The target was an H-type lectin domain-containing protein from Paracoccaceae, or possibly one domain of it.

Target sequence: MQKIRSNLIGIDEGSFTLFSHYDTGGKMWNGSGPREVKRLITFSEPFASPPSVHVAITLWDVNHSRNKRVDYRTDAITTTDFSVIFRTWSDTKIALVRMSWRAIGEVPDPDNIWILSD

Starting minibinder sequence: DKEIEEKLIKQFSKTMISYIERYAKDEKEIQEFFEETLEFVKYDFAFEGEVSEDSPEWQELKEKLKKLYEKIVKEKLN

Backbone model:
């Protein structure tokens, strides 16, 4: 359980297209075996400490006749950014993925900011 | 749409600066990251702008991003 002690909590969020490989012949559509896409996502403003981040698929376009193998996670959550890592493997063919994300965490309080010594 | 374009340019700038300052080991990694990030912006622009990925509107934005990339690299690596 992440606990937040702060006078000011920020919520940042967005959506994005992670890949579109159908028309380009990209690896998620035309490849086989282990495959991954990694994308760095930058917050609109920095958090005071690394936030809690959730990601979810909002759109996926998959081959109708192949097994549906999807694994994704967040990685390297900092005060300024995080990464999404999306994996598939074996015979899975994925044409397009869109995702959304939400970050919740402590933000700098302009009424209680003190001078940083370092 | 100009609002969509401005949003994507701002996000591109933040993402490139963060990568160069925090993660990149050399200029090869920066160039590879730029090319990858350009693909992500293309996807978002096509979807949000409801245009083809090979549209003239994308080509114009792509050129702006290349110029911005060159400026960022020059400022951060010198």
């Amino acid at each position: 359980m992440q606990k937040i002690r702060s006078n000011l909590i920020g919520i940042d969020e967005g959506s994005f297209t992670l890949f579109s490989h159908y028309d380009t012949g990209g690896k998620m559509w035309n490849g086989s075996g282990p495959r991954e896409v990694k994308r760095l996502i930058t917050f609109s403003e920095p958090f005071a400490s690394p936030p809690s981040v959730h990601v979810a698929i909002t759109l996926w376009d998959v081959n109708h006749s192949r097994n549906k193998r999807v694994d994704y996670r967040t990685d390297a959550i900092t005060t300024t950014d995080f990464s999404v890592i999306f994996r598939t493997w074996s015979d899975t063919k994925i044409a397009l993925v869109r995702m959304s994300w939400r970050a919740i965490g402590e933000v700098p309080d302009p009424d209680n900011i003190w001078i940083l010594s370092d | 749409d100009k609002e969509i374009e401005e949003k994507l340019i701002k996000q591109f700038s933040k993402t490139m600066i963060s990568y160069i300052e925090r993660y990149a080991k050399d200029e090869k990694e920066i160039q590879e990251f730029f090319e990858e990030t350009l693909e992500f912006v293309k996807y978002d622009f096509a979807f949000e702008g409801e245009v083809s990925e090979d549209s003239p509107e994308w080509q114009e934005l792509k050129e702006k991003l290349k110029k911005l990339y060159e400026k960022i690299v020059k400022e951060k690596l010198n």

All structures and outcomes below reflect a computer model's picture of the interface, and none was measured in a laboratory.

## Round 1: position 14

The first swap put arginine in place of Lys14, a binder residue in helix 1 that lay against target Thr42 and hydrogen-bonded to the backbone of target Ser44. The modelled interaction got stronger, and this variant became the template, the design on which further swaps were made. Arg14 bonded to the backbone of target Phe43 and rested on neighbouring Ser44. Its broad guanidinium group may suit this stretch of backbone better than lysine's single amine.

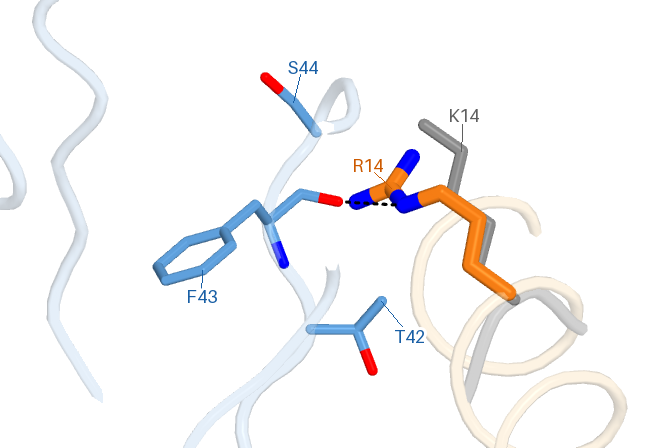
Arginine in place of Lys14 beside target Thr42, Phe43 and Ser44, with the old side chain gray, the new one orange and target residues blue. Here and below, any dashes link polar atoms that lie close in one sampled model; some don't hold up in repeat predictions, and the text doesn't count them.

## Round 2: positions 15 and 23

Helix 1 received alanine in place of Thr15 and phenylalanine in place of Tyr23. Thr15 had hydrogen-bonded to target Thr42, while Tyr23 had covered target Leu40 and Asp81 and bonded to the latter. The modelled interaction became far weaker. No reliable bound arrangement emerged. Each swap removed a bonding hydroxyl, so either or both may have mattered.

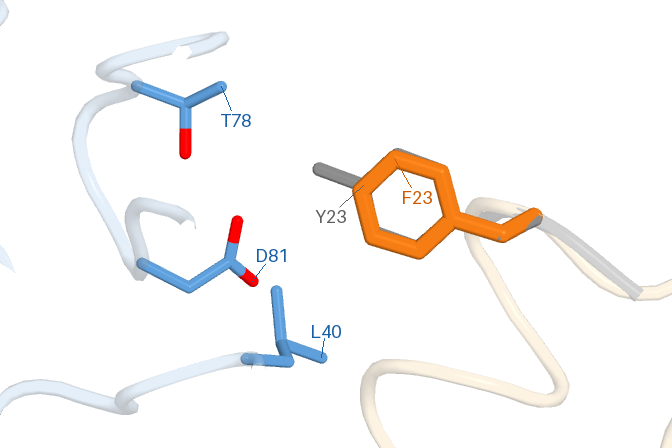
Phenylalanine in place of Tyr23, overlaid on the template's pose near target Leu40, Thr78 and Asp81.

## Round 3: position 22

Lysine was tried in place of Arg22, whose contact from helix 1 was a hydrogen bond to target Thr80. Predicted strength was essentially unchanged, and the template stayed. Lys22 bonded to target Thr78 and Thr80 and formed a salt bridge with target Asp81, but the extra contacts brought no evident gain.

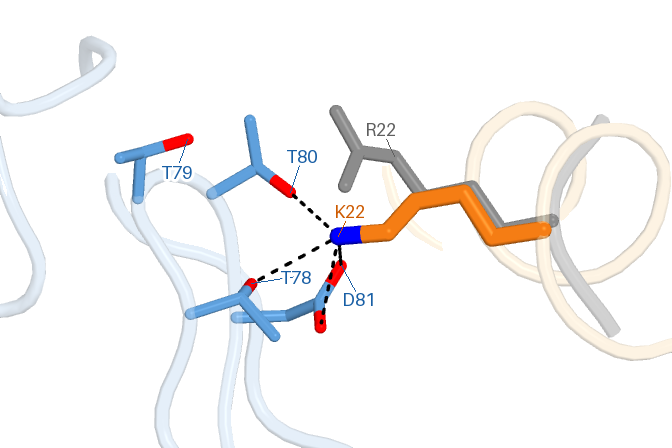
Lysine in place of Arg22, with target Thr78 through Asp81.

## Round 4: positions 44 and 47

Helix 2 took leucine in place of Asp44 and glutamine in place of Phe47. Asp44 had touched the target's Phe16, bonded to its Thr17 backbone and formed a salt bridge with its Arg39; Phe47 had leaned on target Arg98. A much weaker modelled interaction resulted. The binder could not be placed with confidence, plausibly because it had lost both a negative charge and an aromatic face beside the target's arginines.

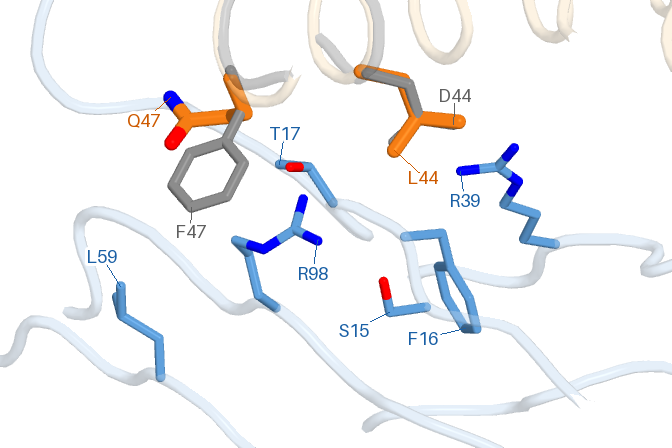
Leucine in place of Asp44 and glutamine in place of Phe47, overlaid on the template's pose near target Phe16, Thr17, Arg39 and Arg98.

## Round 5: position 47

Tyrosine went in place of Phe47, the helix 2 ring against target Arg98. The modelled interaction held steady, and the swap was not kept. Tyr47 made the same contact, suggesting that the added hydroxyl was simply tolerated.

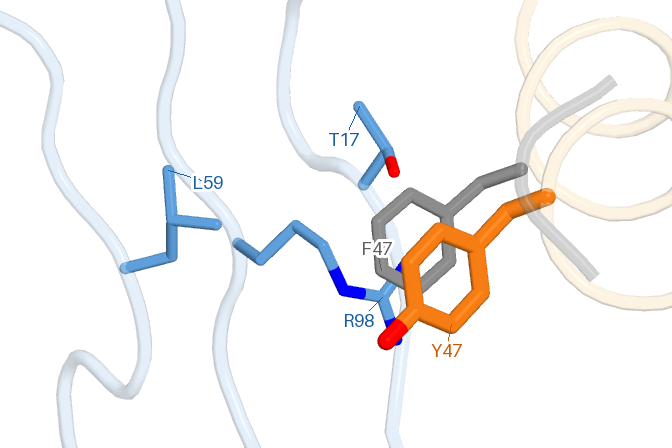
Tyrosine in place of Phe47, with target Thr17, Leu59 and Arg98.

## Round 6: positions 23 and 47

This round combined aspartate in place of Tyr23, the partner of target Leu40 and Asp81, with leucine in place of Phe47, the partner of target Arg98. The modelled interaction weakened sharply. No dependable pose was found. Repulsion between the new aspartate and target Asp81 may have contributed, as may the loss of either ring.

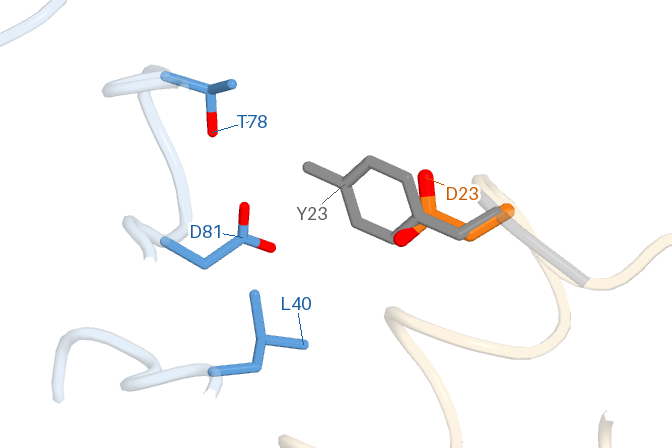
Aspartate in place of Tyr23, overlaid on the template's pose near target Leu40, Thr78 and Asp81.

## Round 7: positions 18 and 40

The swaps were valine in place of Ser18 in helix 1 and glutamine in place of Phe40 in helix 2. Ser18 had hydrogen-bonded to target Asp81, and Phe40 had rested on target Arg39. Together they strengthened the modelled interaction, and both entered the template.

Val18 sat against target Thr42 and Asp81, while Gln40 stayed on target Arg39 and hydrogen-bonded to it and to the target's Leu18 backbone. Among other shifts, binder Tyr19 reached target Leu40. Closer packing, new polar bonds or both could explain the gain.

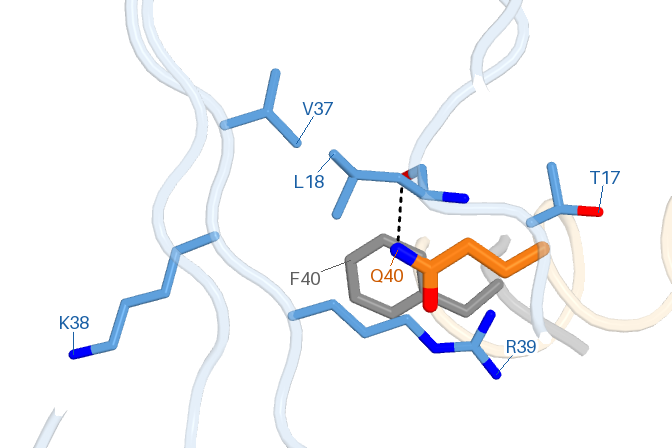
Glutamine in place of Phe40, with target Thr17, Leu18 and Arg39.

## Round 8: position 47

Tyrosine in place of Phe47 was tested on the new template, where the old ring touched target Leu59, Leu96 and Arg98. Modelled strength hardly moved, so the template was retained. Tyr47 kept the contacts with target Leu59 and Arg98, suggesting that the one with Leu96 was dispensable.

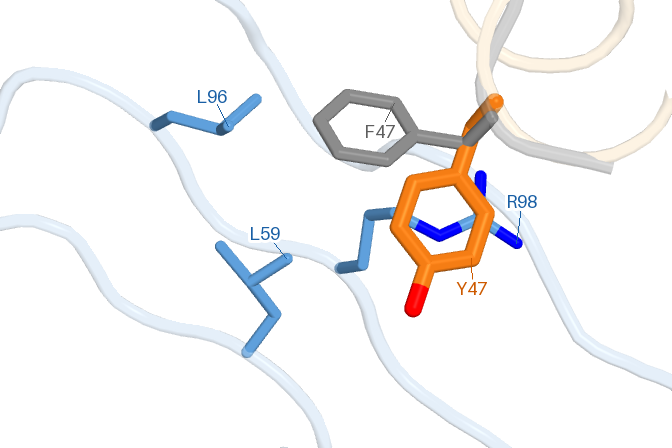
Tyrosine in place of Phe47, with target Leu59, Leu96 and Arg98.

## Round 9: positions 37, 43 and 47

Helix 2 received histidine in place of Thr37, aspartate in place of Tyr43 and tyrosine in place of Phe47. Thr37 had lacked a steady partner, Tyr43 had touched target Thr17 and Ser20, and Phe47 had met target Leu59, Leu96 and Arg98. The modelled interaction grew stronger, and all three were carried forward.

His37 grazed target Arg39, Asp43 lay on target Thr17 and Tyr47 on target Arg98. Since Tyr47 alone had been neutral, the gain probably involved the other swaps. Added negative charge near the target's arginines may have helped, but the contacts offered no clear explanation.

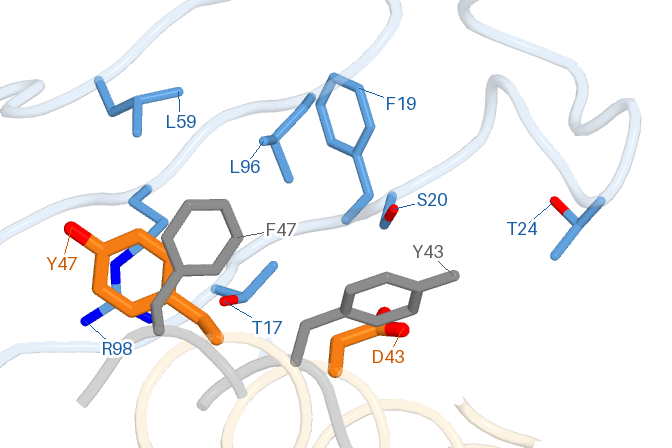
Aspartate in place of Tyr43 and tyrosine in place of Phe47, with target Thr17, Ser20, Leu59 and Arg98.

## Round 10: positions 22, 40 and 44

The variant carried asparagine in place of Arg22, tyrosine in place of Gln40 and methionine in place of Asp44. Arg22 had touched target Thr78, and Gln40 target Arg39; Asp44 had engaged target Phe16 and Thr17 and formed salt bridges with target Arg39 and Arg98. The modelled interaction was far weaker. The pose became uncertain, and, as in round 4, losing Asp44's charge was a plausible but unisolated cause.

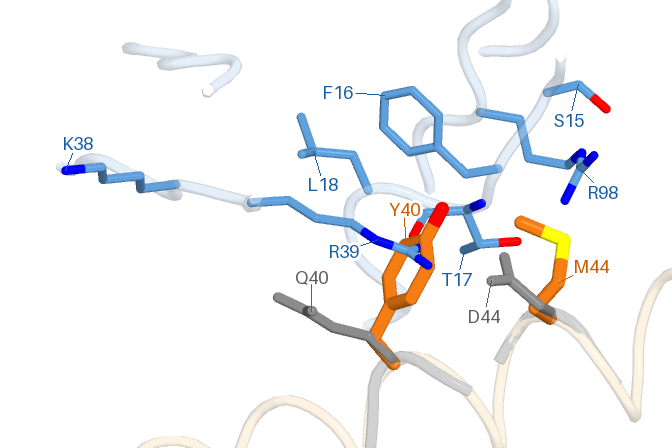
Tyrosine in place of Gln40 and methionine in place of Asp44, overlaid on the template's pose near target Phe16, Thr17, Arg39 and Arg98.

## Round 11: positions 11 and 33

Asparagine in place of Gln11 in helix 1 accompanied tryptophan in place of Phe33 in helix 2. Gln11 had brushed target Thr42, and Phe33 had pressed on target Leu40. This pair weakened the modelled interaction. Asn11 kept its faint contact, but Trp33 had no stable partner, suggesting that the larger ring fitted poorly against target Leu40.

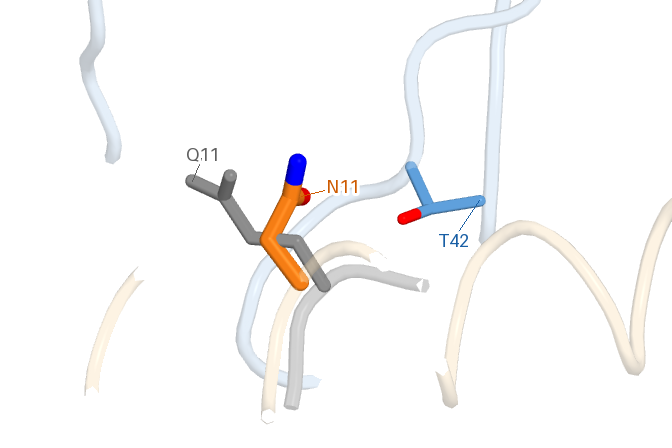
Asparagine in place of Gln11, with target Thr42.

## Round 12: positions 14, 23 and 36

The round put tryptophan in place of Arg14, glutamine in place of Tyr23 and alanine in place of Glu36 in helix 2. Arg14 had engaged target Phe43 and Ser44, Tyr23 had covered target Leu40 and Asp81, and Glu36 had skimmed target Lys38. Modelled strength fell steeply. Trp14 preserved the backbone bond to target Phe43, but Gln23 scarcely reached tyrosine's partners and Ala36 made no lasting contact. The missing Tyr23 ring was a likely contributor.

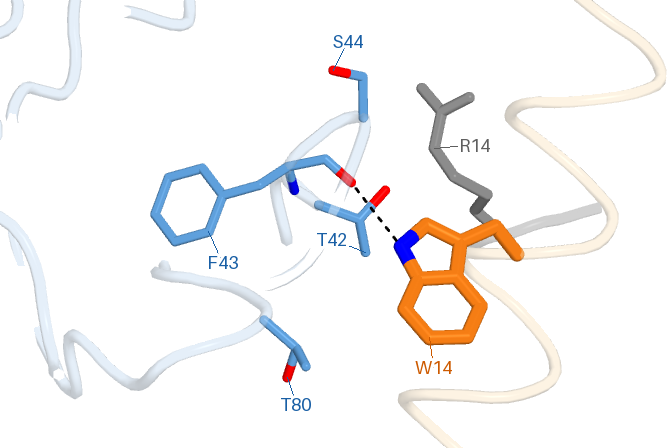
Tryptophan in place of Arg14, with target Thr42, Phe43, Ser44 and Thr80.

## Round 13: positions 27 and 56

Proline went in place of Glu27 in helix 2, and lysine in place of Pro56 in helix 3; neither original residue had consistently touched the target. The modelled interaction stayed level, and neither swap was adopted. The new residues also lay off the interface, which probably explains the indifference.

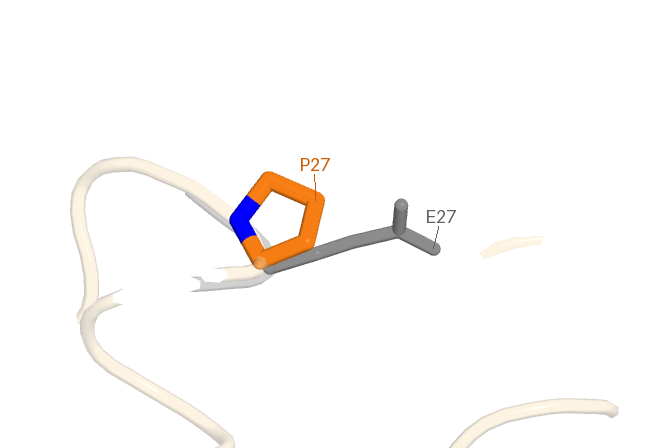
Proline in place of Glu27, with no target residue near enough to draw.

## Round 14: positions 14, 23 and 47

The binder took histidine in place of Arg14, asparagine in place of Tyr23 and arginine in place of Tyr47. Their respective target partners had been Phe43 and Ser44, Leu40 and Asp81, and Arg98. The result was a far weaker modelled interaction. His14 shifted to target Thr42 and Asp81, Asn23 lost steady contact, and Arg47 brought a positive charge against target Arg98. Lost contacts and repulsion may both have counted.

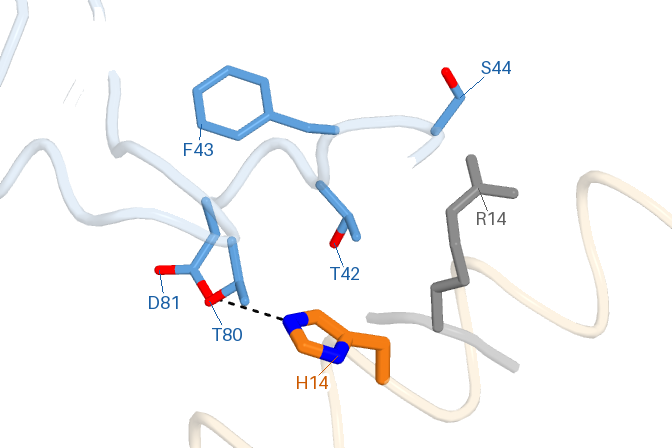
Histidine in place of Arg14, with target Thr42, Phe43, Ser44 and Asp81.

## Round 15: position 2

Arginine was put in place of Lys2, a helix 1 residue without a regular target partner. No appreciable change in predicted strength followed, and the template stood. Arg2 likewise stayed clear of the target.

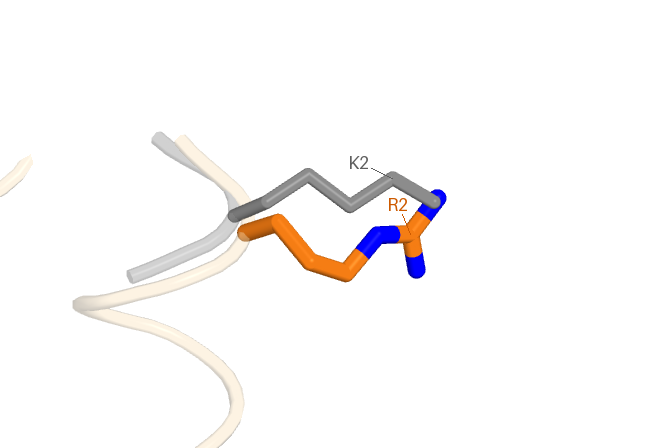
Arginine in place of Lys2, with no target residue close enough to show.

## Round 16: position 35

Glutamine went in place of Glu35, which had made no steady target contact from helix 2. The modelled interaction was about as strong as before, and the swap was dropped. Gln35 found no partner either. Binder Asp44 lost its salt bridge to target Arg98, suggesting that this particular pairing was not essential.

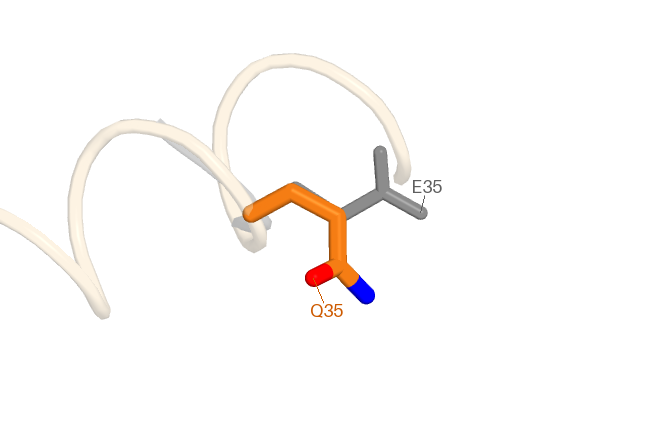
Glutamine in place of Glu35, with no target residue within drawing range.

## Round 17: positions 22 and 23

Histidines were placed in helix 1, one in place of Arg22, which had touched target Thr78, and one in place of Tyr23, which had engaged target Leu40 and Asp81. The modelled interaction got weaker. His22 only brushed target Thr80, whereas His23 still lay on target Leu40 and bonded to target Asp81. This partial mimicry of tyrosine may explain why the loss was milder than in other rounds that changed Tyr23.

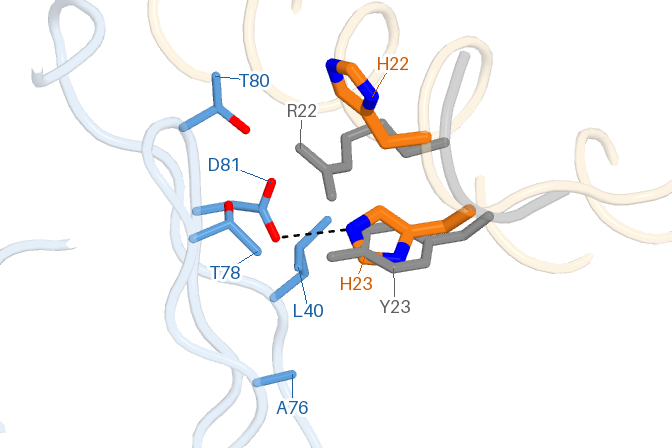
Histidines in place of Arg22 and Tyr23, with target Leu40, Thr78, Thr80 and Asp81.

## Round 18: positions 18 and 50

Asparagine in place of Val18, which had sat against target Thr42 and Asp81, was paired with arginine in place of Glu50, a loop residue without a steady partner. The modelled interaction weakened greatly. Asn18 hydrogen-bonded to both of valine's partners and Arg50 remained unengaged, but binder Thr15 lost its hold on target Leu40 and Thr42. Asparagine may have competed with Thr15 for target Thr42, although the charge reversal could also have mattered.

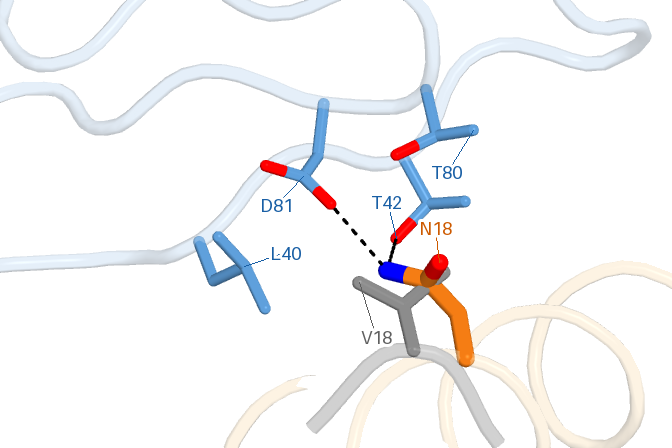
Asparagine in place of Val18, with target Leu40, Thr42, Thr80 and Asp81.

## Final design and target preferences

The best design was the round 9 template, with a far stronger modelled interaction than the start. It carried Arg14, Val18, His37, Gln40, Asp43 and Tyr47.

Final sequence: DKEIEEKLIKQFSRTMIVYIERYAKDEKEIQEFFEEHLEQVKDDFAYEGEVSEDSPEWQELKEKLKKLYEKIVKEKLN

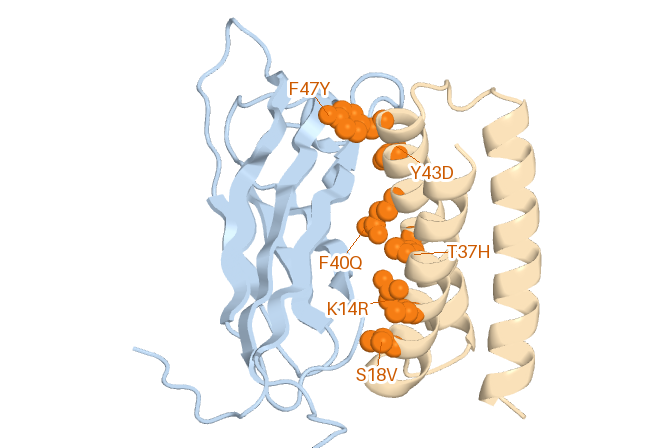
The final complex, with the target pale blue, the binder pale orange and side chains that differ from the start as orange spheres.

On binder helix 1, the predictions favored arginine at 14 for the target's Phe43 backbone, the only gain traced to a single swap. They also favored threonine at 15 and compact, nonpolar valine at 18 against target Thr42, and tyrosine at 23 to cover target Leu40 while bonding to target Asp81. Binder Tyr19 and Phe33 added aromatic cover for that leucine, and position 22 accepted arginine or lysine.

On helix 2, the predictions favored glutamine at 40 beside target Arg39, aspartate at 43 beside target Thr17, aspartate at 44 to pair with target Arg39, and phenylalanine or tyrosine at 47 against target Arg98. They disfavored variants that replaced Thr15, Tyr23 or Asp44, enlarged Phe33, put asparagine at 18 or set a positive charge against target Arg98, although each of these swaps was tested only alongside others.